The starting design was a nanobody modelled against a largely helical face of dethiobiotin synthetase from Cyanobacteriota, which it met with all three CDR loops and part of its framework.

Target sequence: MDYKTACEFAIAQGLPTGENPDAFLLRLQAGEPPVPGQVTSLLLALSIIAEQSQEQQLLERHLVCALHRLAMESRQAFVQHKQSGLIWPPLLDQDLTRIAIAVGKIFAPQQAIALRPGQ

Starting nanobody: EVQLVESGGRLVRTGGSLRLSCAASGFTGLFVVIGWFRQAPGKEREVVAAIDVYYGETWHADSVKGRFTISRDNAKNTVYLQMNSLKPEDTAVYYCAALAIDLGRRTSDLYWGQGTQVTVSS

Co-folded model of the target and the binder:
Amino acid sequence: MDYKTACEFAIAQGLPTGENPDAFLLRLQAGEPPVPGQVTSLLLALSIIAEQSQEQQLLERHLVCALHRLAMESRQAFVQHKQSGLIWPPLLDQDLTRIAIAVGKIFAPQQAIALRPGQ
Amino acid sequence: EVQLVESGGRLVRTGGSLRLSCAASGFTGLFVVIGWFRQAPGKEREVVAAIDVYYGETWHADSVKGRFTISRDNAKNTVYLQMNSLKPEDTAVYYCAALAIDLGRRTSDLYWGQGTQVTVSS
């Protein structure tokens, strides 16, 4: 998975069209656990995005929307269903925390920009 | 200190098999996903398989499903990529990479090995 493919994967998981009922966000919103391998591949895609976007000042709007939804709306869906009595897989809570941390890495780039002299 | 060392890349004939190894050290107390990546000349680096070392969950790219299998040996802290039914288009430098997440510190870091060459001849 290169940067472009990692971004397309994250967008597909967090900003799904109607053609992928197994998208990560749609499954959690429906009260369904992730598909096997889905969290593993998503975490790796997010890490590729973080590494290869470190020097970029701008992120594409659809990517930003998907990342926000993966970190925030997935957690909201988890909480809503849990409050309604749904029993989630025991490790999903920790998976959501790992996803949020990985998204946070994308938004908090290296401090190399702060080393540049001011104008 | 975190280290990833690949080994096992060599020349093989079409239809052959090969097993790559990734020795991982320095990850004590971290949540680690290890991925095997490959980069052919003039192409972008791509992931072909991944494993969550803590939970054992695996993932394989469609281009290698049924041919490549990622696995681990916890006693040796080693991750393997078994490659069967090799094709010339599998020729690439293969890298292992580790996504290490520290839940307490809330940090995420990606580490790369040095790469190992796999060449598949006709």
């Amino acid at each position: 998975m290169d940067y472009k493919t990692a971004c397309e994967f994250a967008i597909a998981q967090g900003l799904p069209t109607g053609e992928n009922p197994d998208a990560f966000l749609l499954r959690l919103q429906a009260g369904e656990p992730p598909v096997p391998g889905q969290v593993t591949s998503l975490l790796l895609a997010l890490s590729i995005i973080a590494e290869q976007s470190q020097e970029q000042q701008l992120l594409e709007r659809h990517l930003v929307c998907a990342l926000h939804r993966l970190a925030m709306e997935s957690r909201q869906a988890f909480v809503q269903h849990k409050q309604s009595g749904l029993i989630w897989p025991p490790l999903l809570d920790q998976d959501l925390t790992r996803i949020a941390i990985a998204v946070g890495k994308i938004f908090a780039p290296q401090q190399a920009i702060a080393l540049r002299p001011g104008q | 200190e975190v280290q990833l060392v690949e080994s096992g890349g060599r020349l093989v004939r079409t239809g052959g098999s090969l097993r790559l190894s990734c020795a991982a050290s320095g990850f004590t107390g971290l949540f680690v996903v290890i991925g095997w990546f490959r980069q052919a000349p003039g192409k972008e680096r791509e992931v072909v398989a991944a494993i969550d070392v803590y939970y054992g969950e695996t993932w394989h790219a469609d281009s290698v499903k049924g041919r490549f299998t990622i696995s681990r040996d916890n006693a040796k802290n080693t991750v393997y990529l078994q490659m069967n039914s090799l094709k010339p288009e599998d020729t690439a430098v293969y890298y292992c990479a580790a996504l290490a997440i520290d839940l307490g510190r809330r940090t995420s870091d990606l580490y790369w090995g040095q790469g190992t060459q796999v060449t598949v001849s006709s």

All structures and binding effects described here were computed, and only experiments could confirm them. Residues are numbered sequentially along each chain, without an antibody scheme.

In CDR1, F31 lay against target R98 and V33 against target T40. In CDR2, Y55 rested on target L91 and hydrogen-bonded to target Q94, while E57 hydrogen-bonded to target G37 and T40. CDR3 laid L99, I101, L103 and L110 across two helical stretches of the target, and its D109 formed a salt bridge with target K105. Framework residues, including F37, R45 and W112, met the target's N-terminus and the helix carrying its L44, I48 and E51. This design served as the first running best.

In trial 1, what A50G and D52E together produced was much weaker predicted binding. Binder A50 had only grazed target T40 and L44, and binder D52 had grazed the same threonine. The variant could not be placed reliably on the target. Glycine may have loosened the start of CDR2, or the longer glutamate may have fitted poorly, but such light contacts did not explain so large a loss.

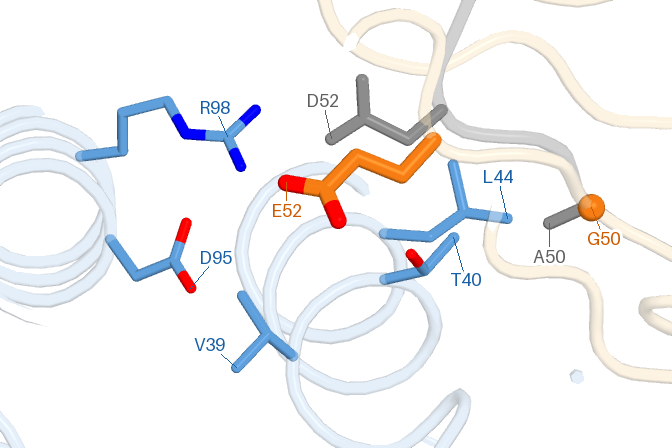
Binder swaps A50G and D52E laid onto the earlier pose near target T40, L44 and R98, with old side chains gray, new ones orange and target residues blue. Here and below, any dashes link polar atoms that lie close in one sampled model; some don't hold up in repeat predictions, and the text doesn't count them.

Under the L103D and L110F variant of trial 2, the modelled interaction was strongly disfavoured. Binder L103 had lain along target Q94, T97 and R98, and binder L110 against target S47 and E51. No dependable pose emerged for the variant. Leucine can cover the carbon portions of polar side chains, a job that suits aspartate poorly, although the bulkier phenylalanine could also have been responsible.

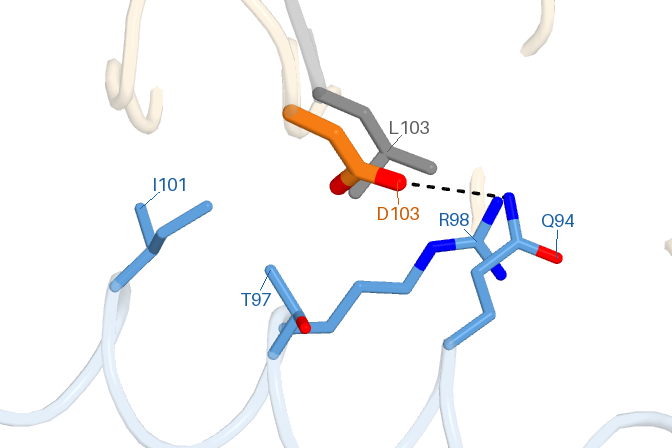
Binder swap L103D beside target Q94, T97, R98 and I101.

Following E57D and D109N in trial 3, predicted affinity increased relative to the running best. The shorter binder D57 still hydrogen-bonded to target T40 and the backbone of target G37, while binder N109 replaced the salt bridge to target K105 with a hydrogen bond. Aspartate may have held its partners at less cost in flexibility, but neither swap was tested alone. Both were carried forward.

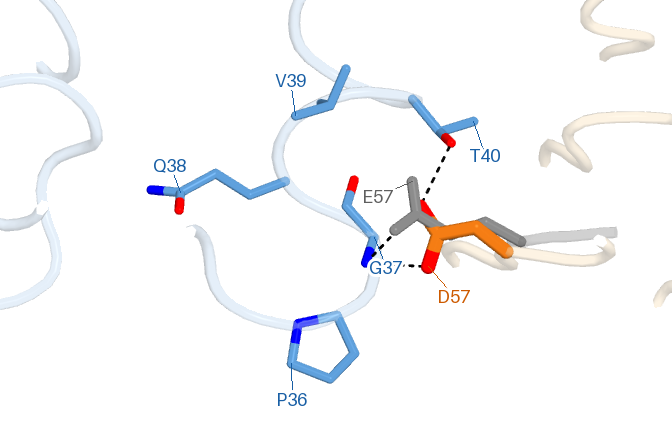
Binder swap E57D beside the target stretch from P36 to T40.

In trial 4, Y55R with S108A produced weaker predicted binding. Binder R55 stayed on target L91 and gained a salt bridge with target D95, but it also brought its positive charge close to target R98. Nearby, binder D57 lost its hydrogen bonds to target G37 and T40. Since binder A108 kept the backbone hydrogen bond to target K105, the disturbance in CDR2 seemed the likelier cause.

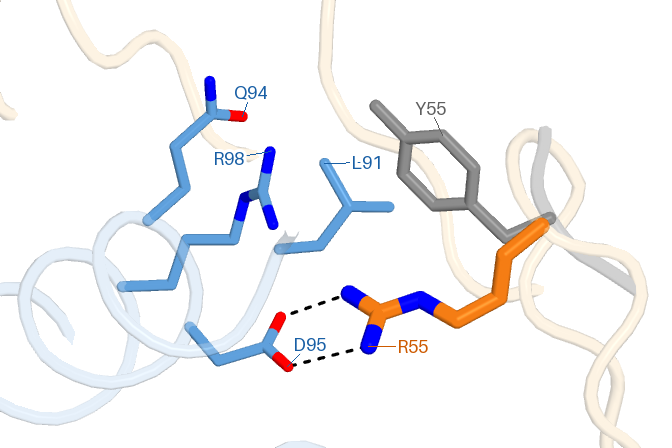
Binder swap Y55R among target L91, Q94, D95 and R98.

With I101V in trial 5, interaction with the target was predicted to be disfavoured. The binder's isoleucine had reached both R98 and I101 of the target, whereas valine reached only R98. Binder V33 also came away from target T40. The swap removed just one carbon, which suggested that this position needed length as well as hydrophobic character.

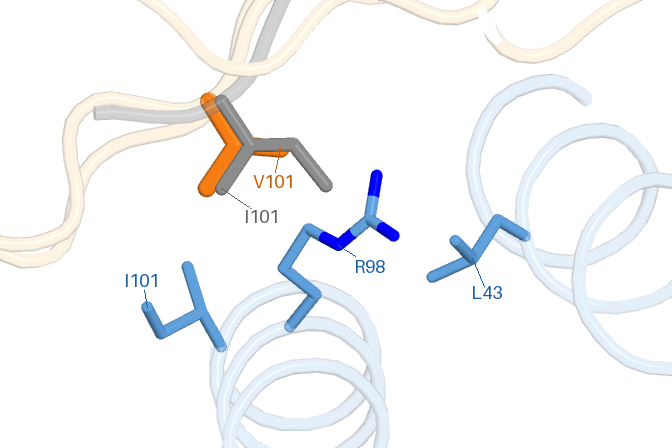
Binder swap I101V facing target L43, R98 and I101.

Computed affinity decreased after V33I and D52N in trial 6. The nanobody took up a different pose. Its residue 33 left target T40 and L44 for H68 and M72, and its residue 52, formerly just brushing target T40, settled against target H68 and F107, with a backbone hydrogen bond to the histidine. The pair may have fitted the original site less well, and the new contacts apparently did not compensate.

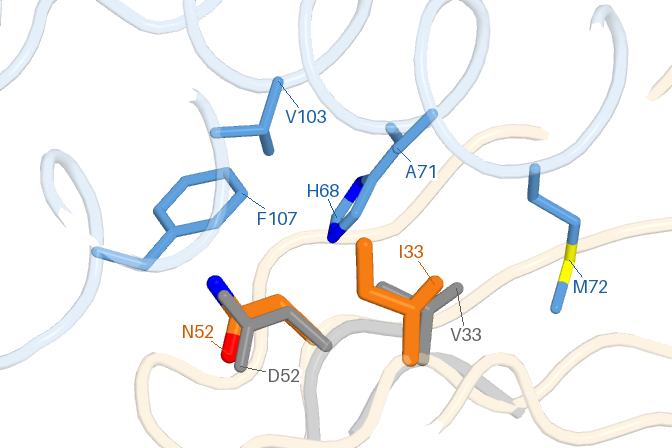
Binder swaps V33I and D52N near target H68, M72 and F107, with the old binder laid onto the new pose.

What L110S produced in trial 7 was far weaker modelled binding. In the running best, binder L110 sat against target S47, whereas serine found no lasting partner. The neighbouring N109 lost its hydrogen bond to target K105, and CDR1 lost packing on target L43 and T40. New contacts, including a salt bridge from binder D52 to target R98, did not offset this. The leucine probably helped to seat more of the binder than its own contact suggested.

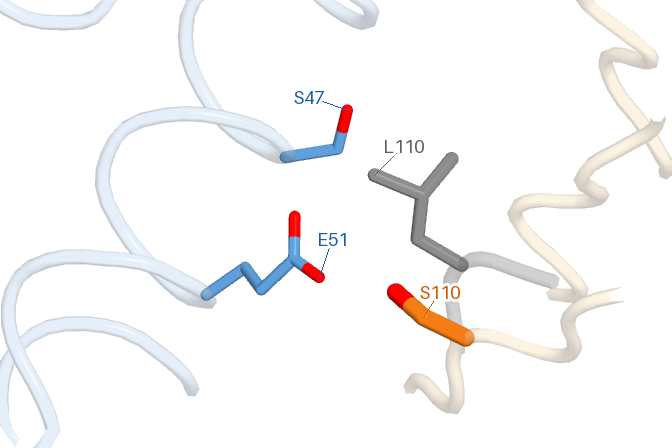
Binder swap L110S beside target S47 and E51.

Under the Y55E variant of trial 8, the predicted interaction was heavily disfavoured. The binder's tyrosine had rested on target L91, and with glutamate there was no trustworthy pose to inspect. A plausible reading was that a negative charge sat badly beside that hydrophobic leucine and the acidic target D95.

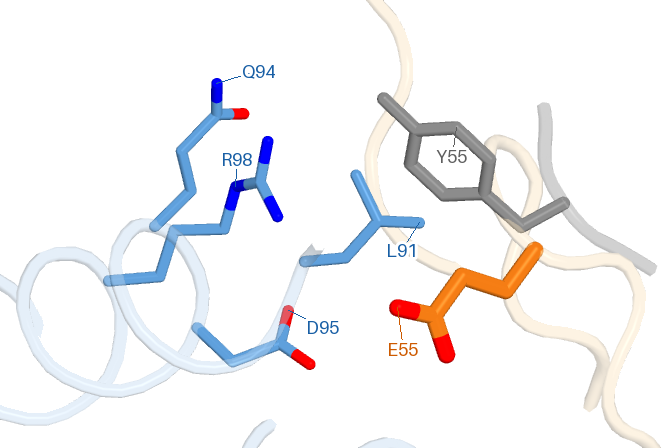
Binder swap Y55E laid onto the earlier pose near target L91, Q94, D95 and R98.

Following D52Y and L103E in trial 9, expected affinity fell sharply. Binder D52 had scarcely met target T40, while binder L103 had covered target Q94, T97 and R98. The variant's placement was uncertain. As in trial 2, an acid at position 103 accompanied a large loss despite the nearby arginine, but the much larger ring at position 52 could have contributed just as well.

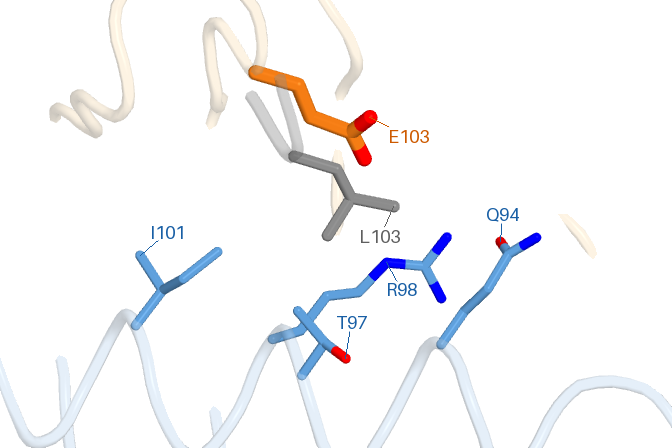
Binder swap L103E laid onto the earlier pose near target Q94, T97, R98 and I101.

In trial 10, D57S with T58Q gave much weaker predicted binding. Binder S57 only skimmed target T40, giving up the aspartate's hydrogen bonds to it and to target G37, while binder residue 58 remained marginal. Binder D52 and Y55 gained contacts around target Q94 and R98, but binder L103 lifted off target Q94 and T97, and binder V33 off target T40. Losing the anchor at position 57 was the likelier explanation, though it was not isolated.

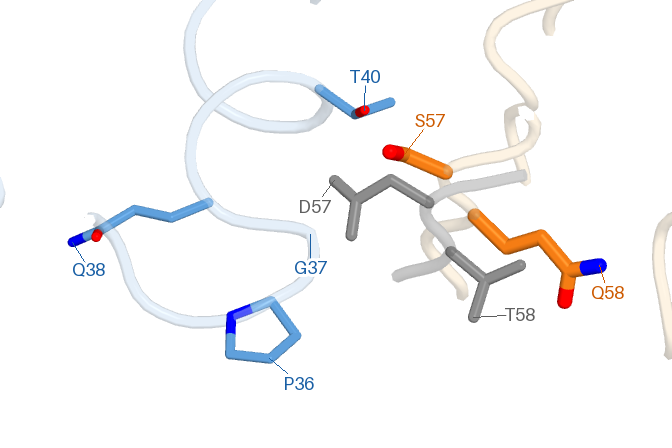
Binder swaps D57S and T58Q beside target P36, G37, Q38 and T40.

Under Y55F and N109F in trial 11, the modelled interaction was essentially unaffected. Binder F55 rested on target L91 as tyrosine had, and binder F109 gave up the hydrogen bond to target K105 for a glancing contact. Unless the two effects cancelled, neither the tyrosine hydroxyl nor that hydrogen bond contributed much. The design from trial 3 remained the running best.

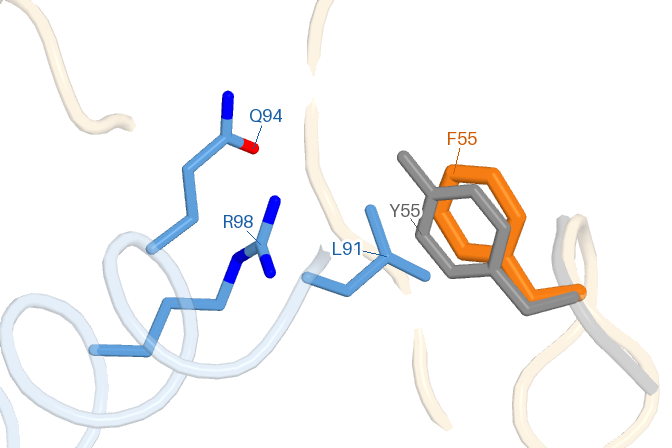
Binder swap Y55F near target L91, Q94 and R98.

Predicted affinity increased following Y54Q and Y55Q in trial 12. Binder residue 54 had no stable contact with the target before or after, and binder Q55 kept the packing on target L91. An aromatic ring therefore seemed unnecessary at position 55, and glutamine offered the reach of glutamate without its charge. The contacts did not account for the gain itself. Both swaps joined the running best.

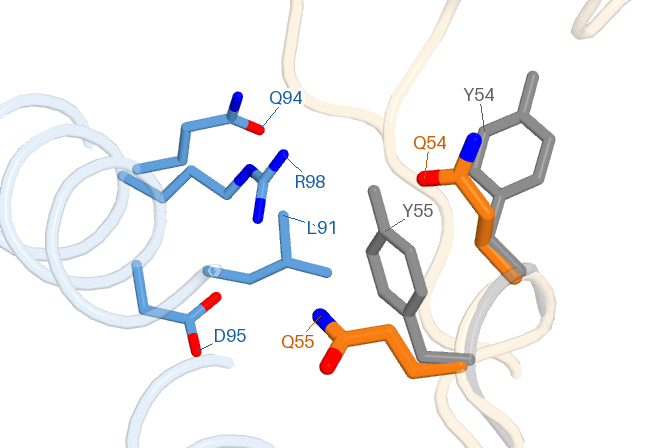
Binder swaps Y54Q and Y55Q with target L91, Q94, D95 and R98.

What F31N produced in trial 13 was tighter predicted binding. Binder F31 had leaned on target L43 and R98. Asparagine left the leucine, stayed against the arginine and hydrogen-bonded to target Q94 and R98. Binder D52 also gained a salt bridge with target R98, binder Q55 a hydrogen bond to target D95, and binder L110 contact with target E51. This polar network apparently outweighed packing lost on target T40, L44 and T97, and the swap was carried forward.

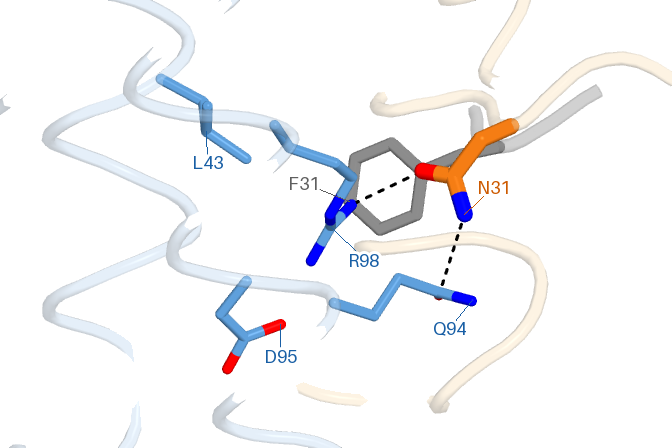
Binder swap F31N among target L43, Q94, D95 and R98.

With I51V and L110H in trial 14, the computed interaction was disfavoured. Binder residue 51 hardly touched target T40 in either form. Binder H110 exchanged the leucine's packing on target S47 and E51 for a hydrogen bond to that serine. In the binder framework, V47 regained target L44, but R45 lost its backbone hydrogen bond to target M1 and W112 came off target I48. Together with trial 7, this suggested that a polar group was a poor substitute for leucine here.

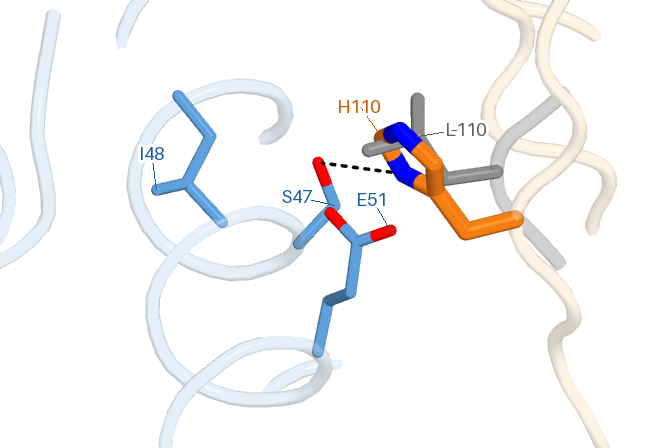
Binder swap L110H beside target S47, I48 and E51.

After A50Q and N109W in trial 15, predicted affinity decreased greatly. Where alanine had made only faint contact, binder Q50 pressed on target T40, S41 and L44 and hydrogen-bonded to the serine. Binder W109 lost the hydrogen bond to target K105, while binder W59 and W112 came away from target S41 and I48, respectively. Because phenylalanine at position 109 had seemed tolerable, crowding at position 50 was the more plausible cause, although the larger tryptophan could not be excluded.

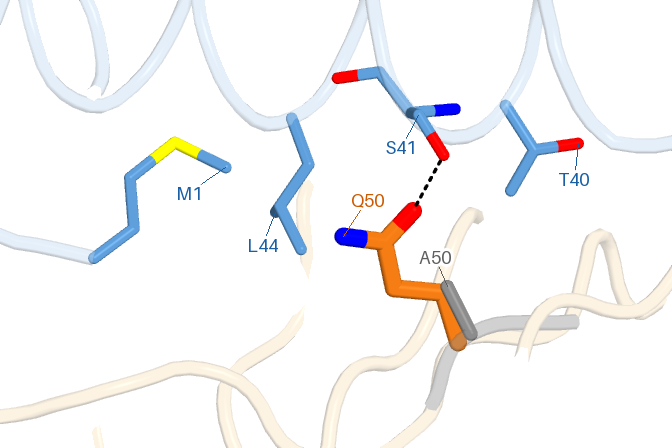
Binder swap A50Q among target M1, T40, S41 and L44.

In trial 16, V33S produced weaker modelled binding. The binder's valine had lain against target L44, whereas serine hydrogen-bonded to target R98. Binder V47 picked up contact with the leucine, but binder R45, W59 and W112 lost contacts with target M1, G37 and I48, respectively. A small hydrophobic side chain seemed to seat this face better than an additional polar one.

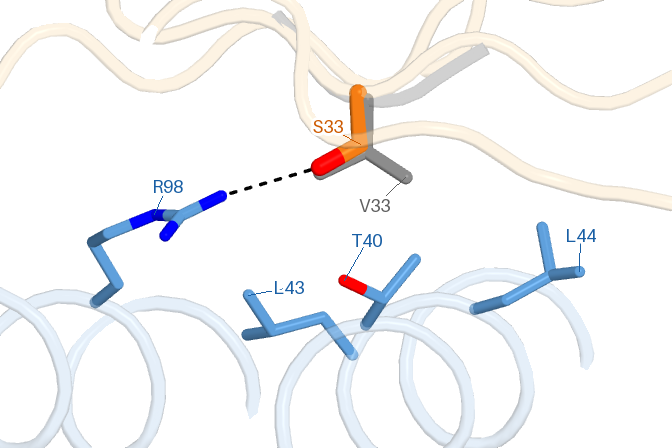
Binder swap V33S near target T40, L43, L44 and R98.

Under the S108A variant of trial 17, the predicted interaction was about the same, and the running best was retained. Binder residue 108 hydrogen-bonded to target K105 through its backbone, which alanine could do equally well. This supported the inference that Y55R had caused the loss in trial 4.

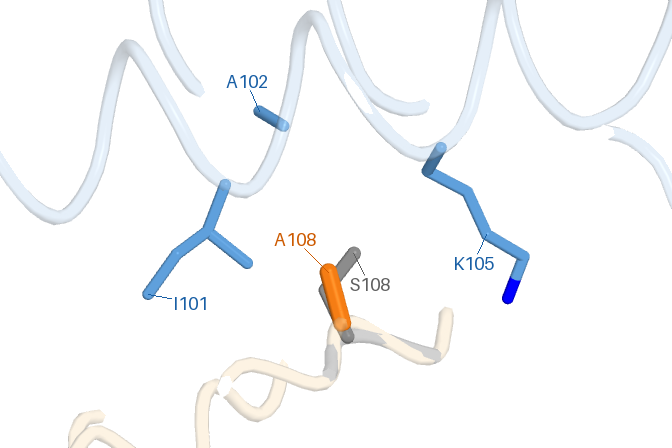
Binder swap S108A beside target I101, A102 and K105.

The best design overall came from trial 13. It carried F31N, Y54Q, Y55Q, E57D and D109N, had a confidently modelled interface, and was predicted to bind far better than the start.

Final nanobody: EVQLVESGGRLVRTGGSLRLSCAASGFTGLNVVIGWFRQAPGKEREVVAAIDVQQGDTWHADSVKGRFTISRDNAKNTVYLQMNSLKPEDTAVYYCAALAIDLGRRTSNLYWGQGTQVTVSS

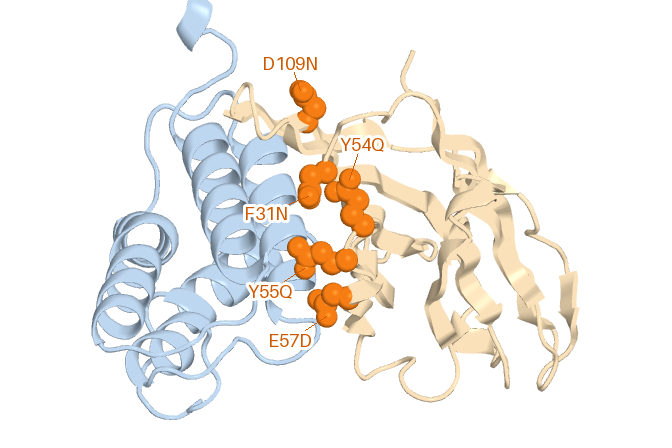
The whole final complex, with the target pale blue, the binder pale orange and the side chains that differ from the start shown as orange spheres.

Taken together, the predictions favoured a binder that met target Q94, D95 and R98 with polar groups: asparagine at position 31, aspartate at 52 and an uncharged side chain at 55, such as glutamine, that could also rest on target L91. Of the retained swaps, only F31N was tested alone. At binder position 57, they favoured an aspartate able to hydrogen-bond to target G37 and T40.

Elsewhere they favoured aliphatic side chains of a particular size, with binder V33 against target L44, binder I101 spanning target R98 and I101, and binder L110 on target S47 and E51. Paired swaps gave more tentative support to leucine at binder position 103 and alanine at 50. Binder F37, W59, L99 and W112 also lined the interface but were never varied, while position 108 accepted alanine and 109 did not appear to need a charge.

The predictions argued against a charge of either sign at binder position 55, a shorter side chain at 101 and polar replacements at 33 or 110, and less certainly against acids at 103, serine at 57 and bulk at 50. A new hydrogen bond or salt bridge was no guarantee of better predicted binding, since it often came with the loss of contacts elsewhere.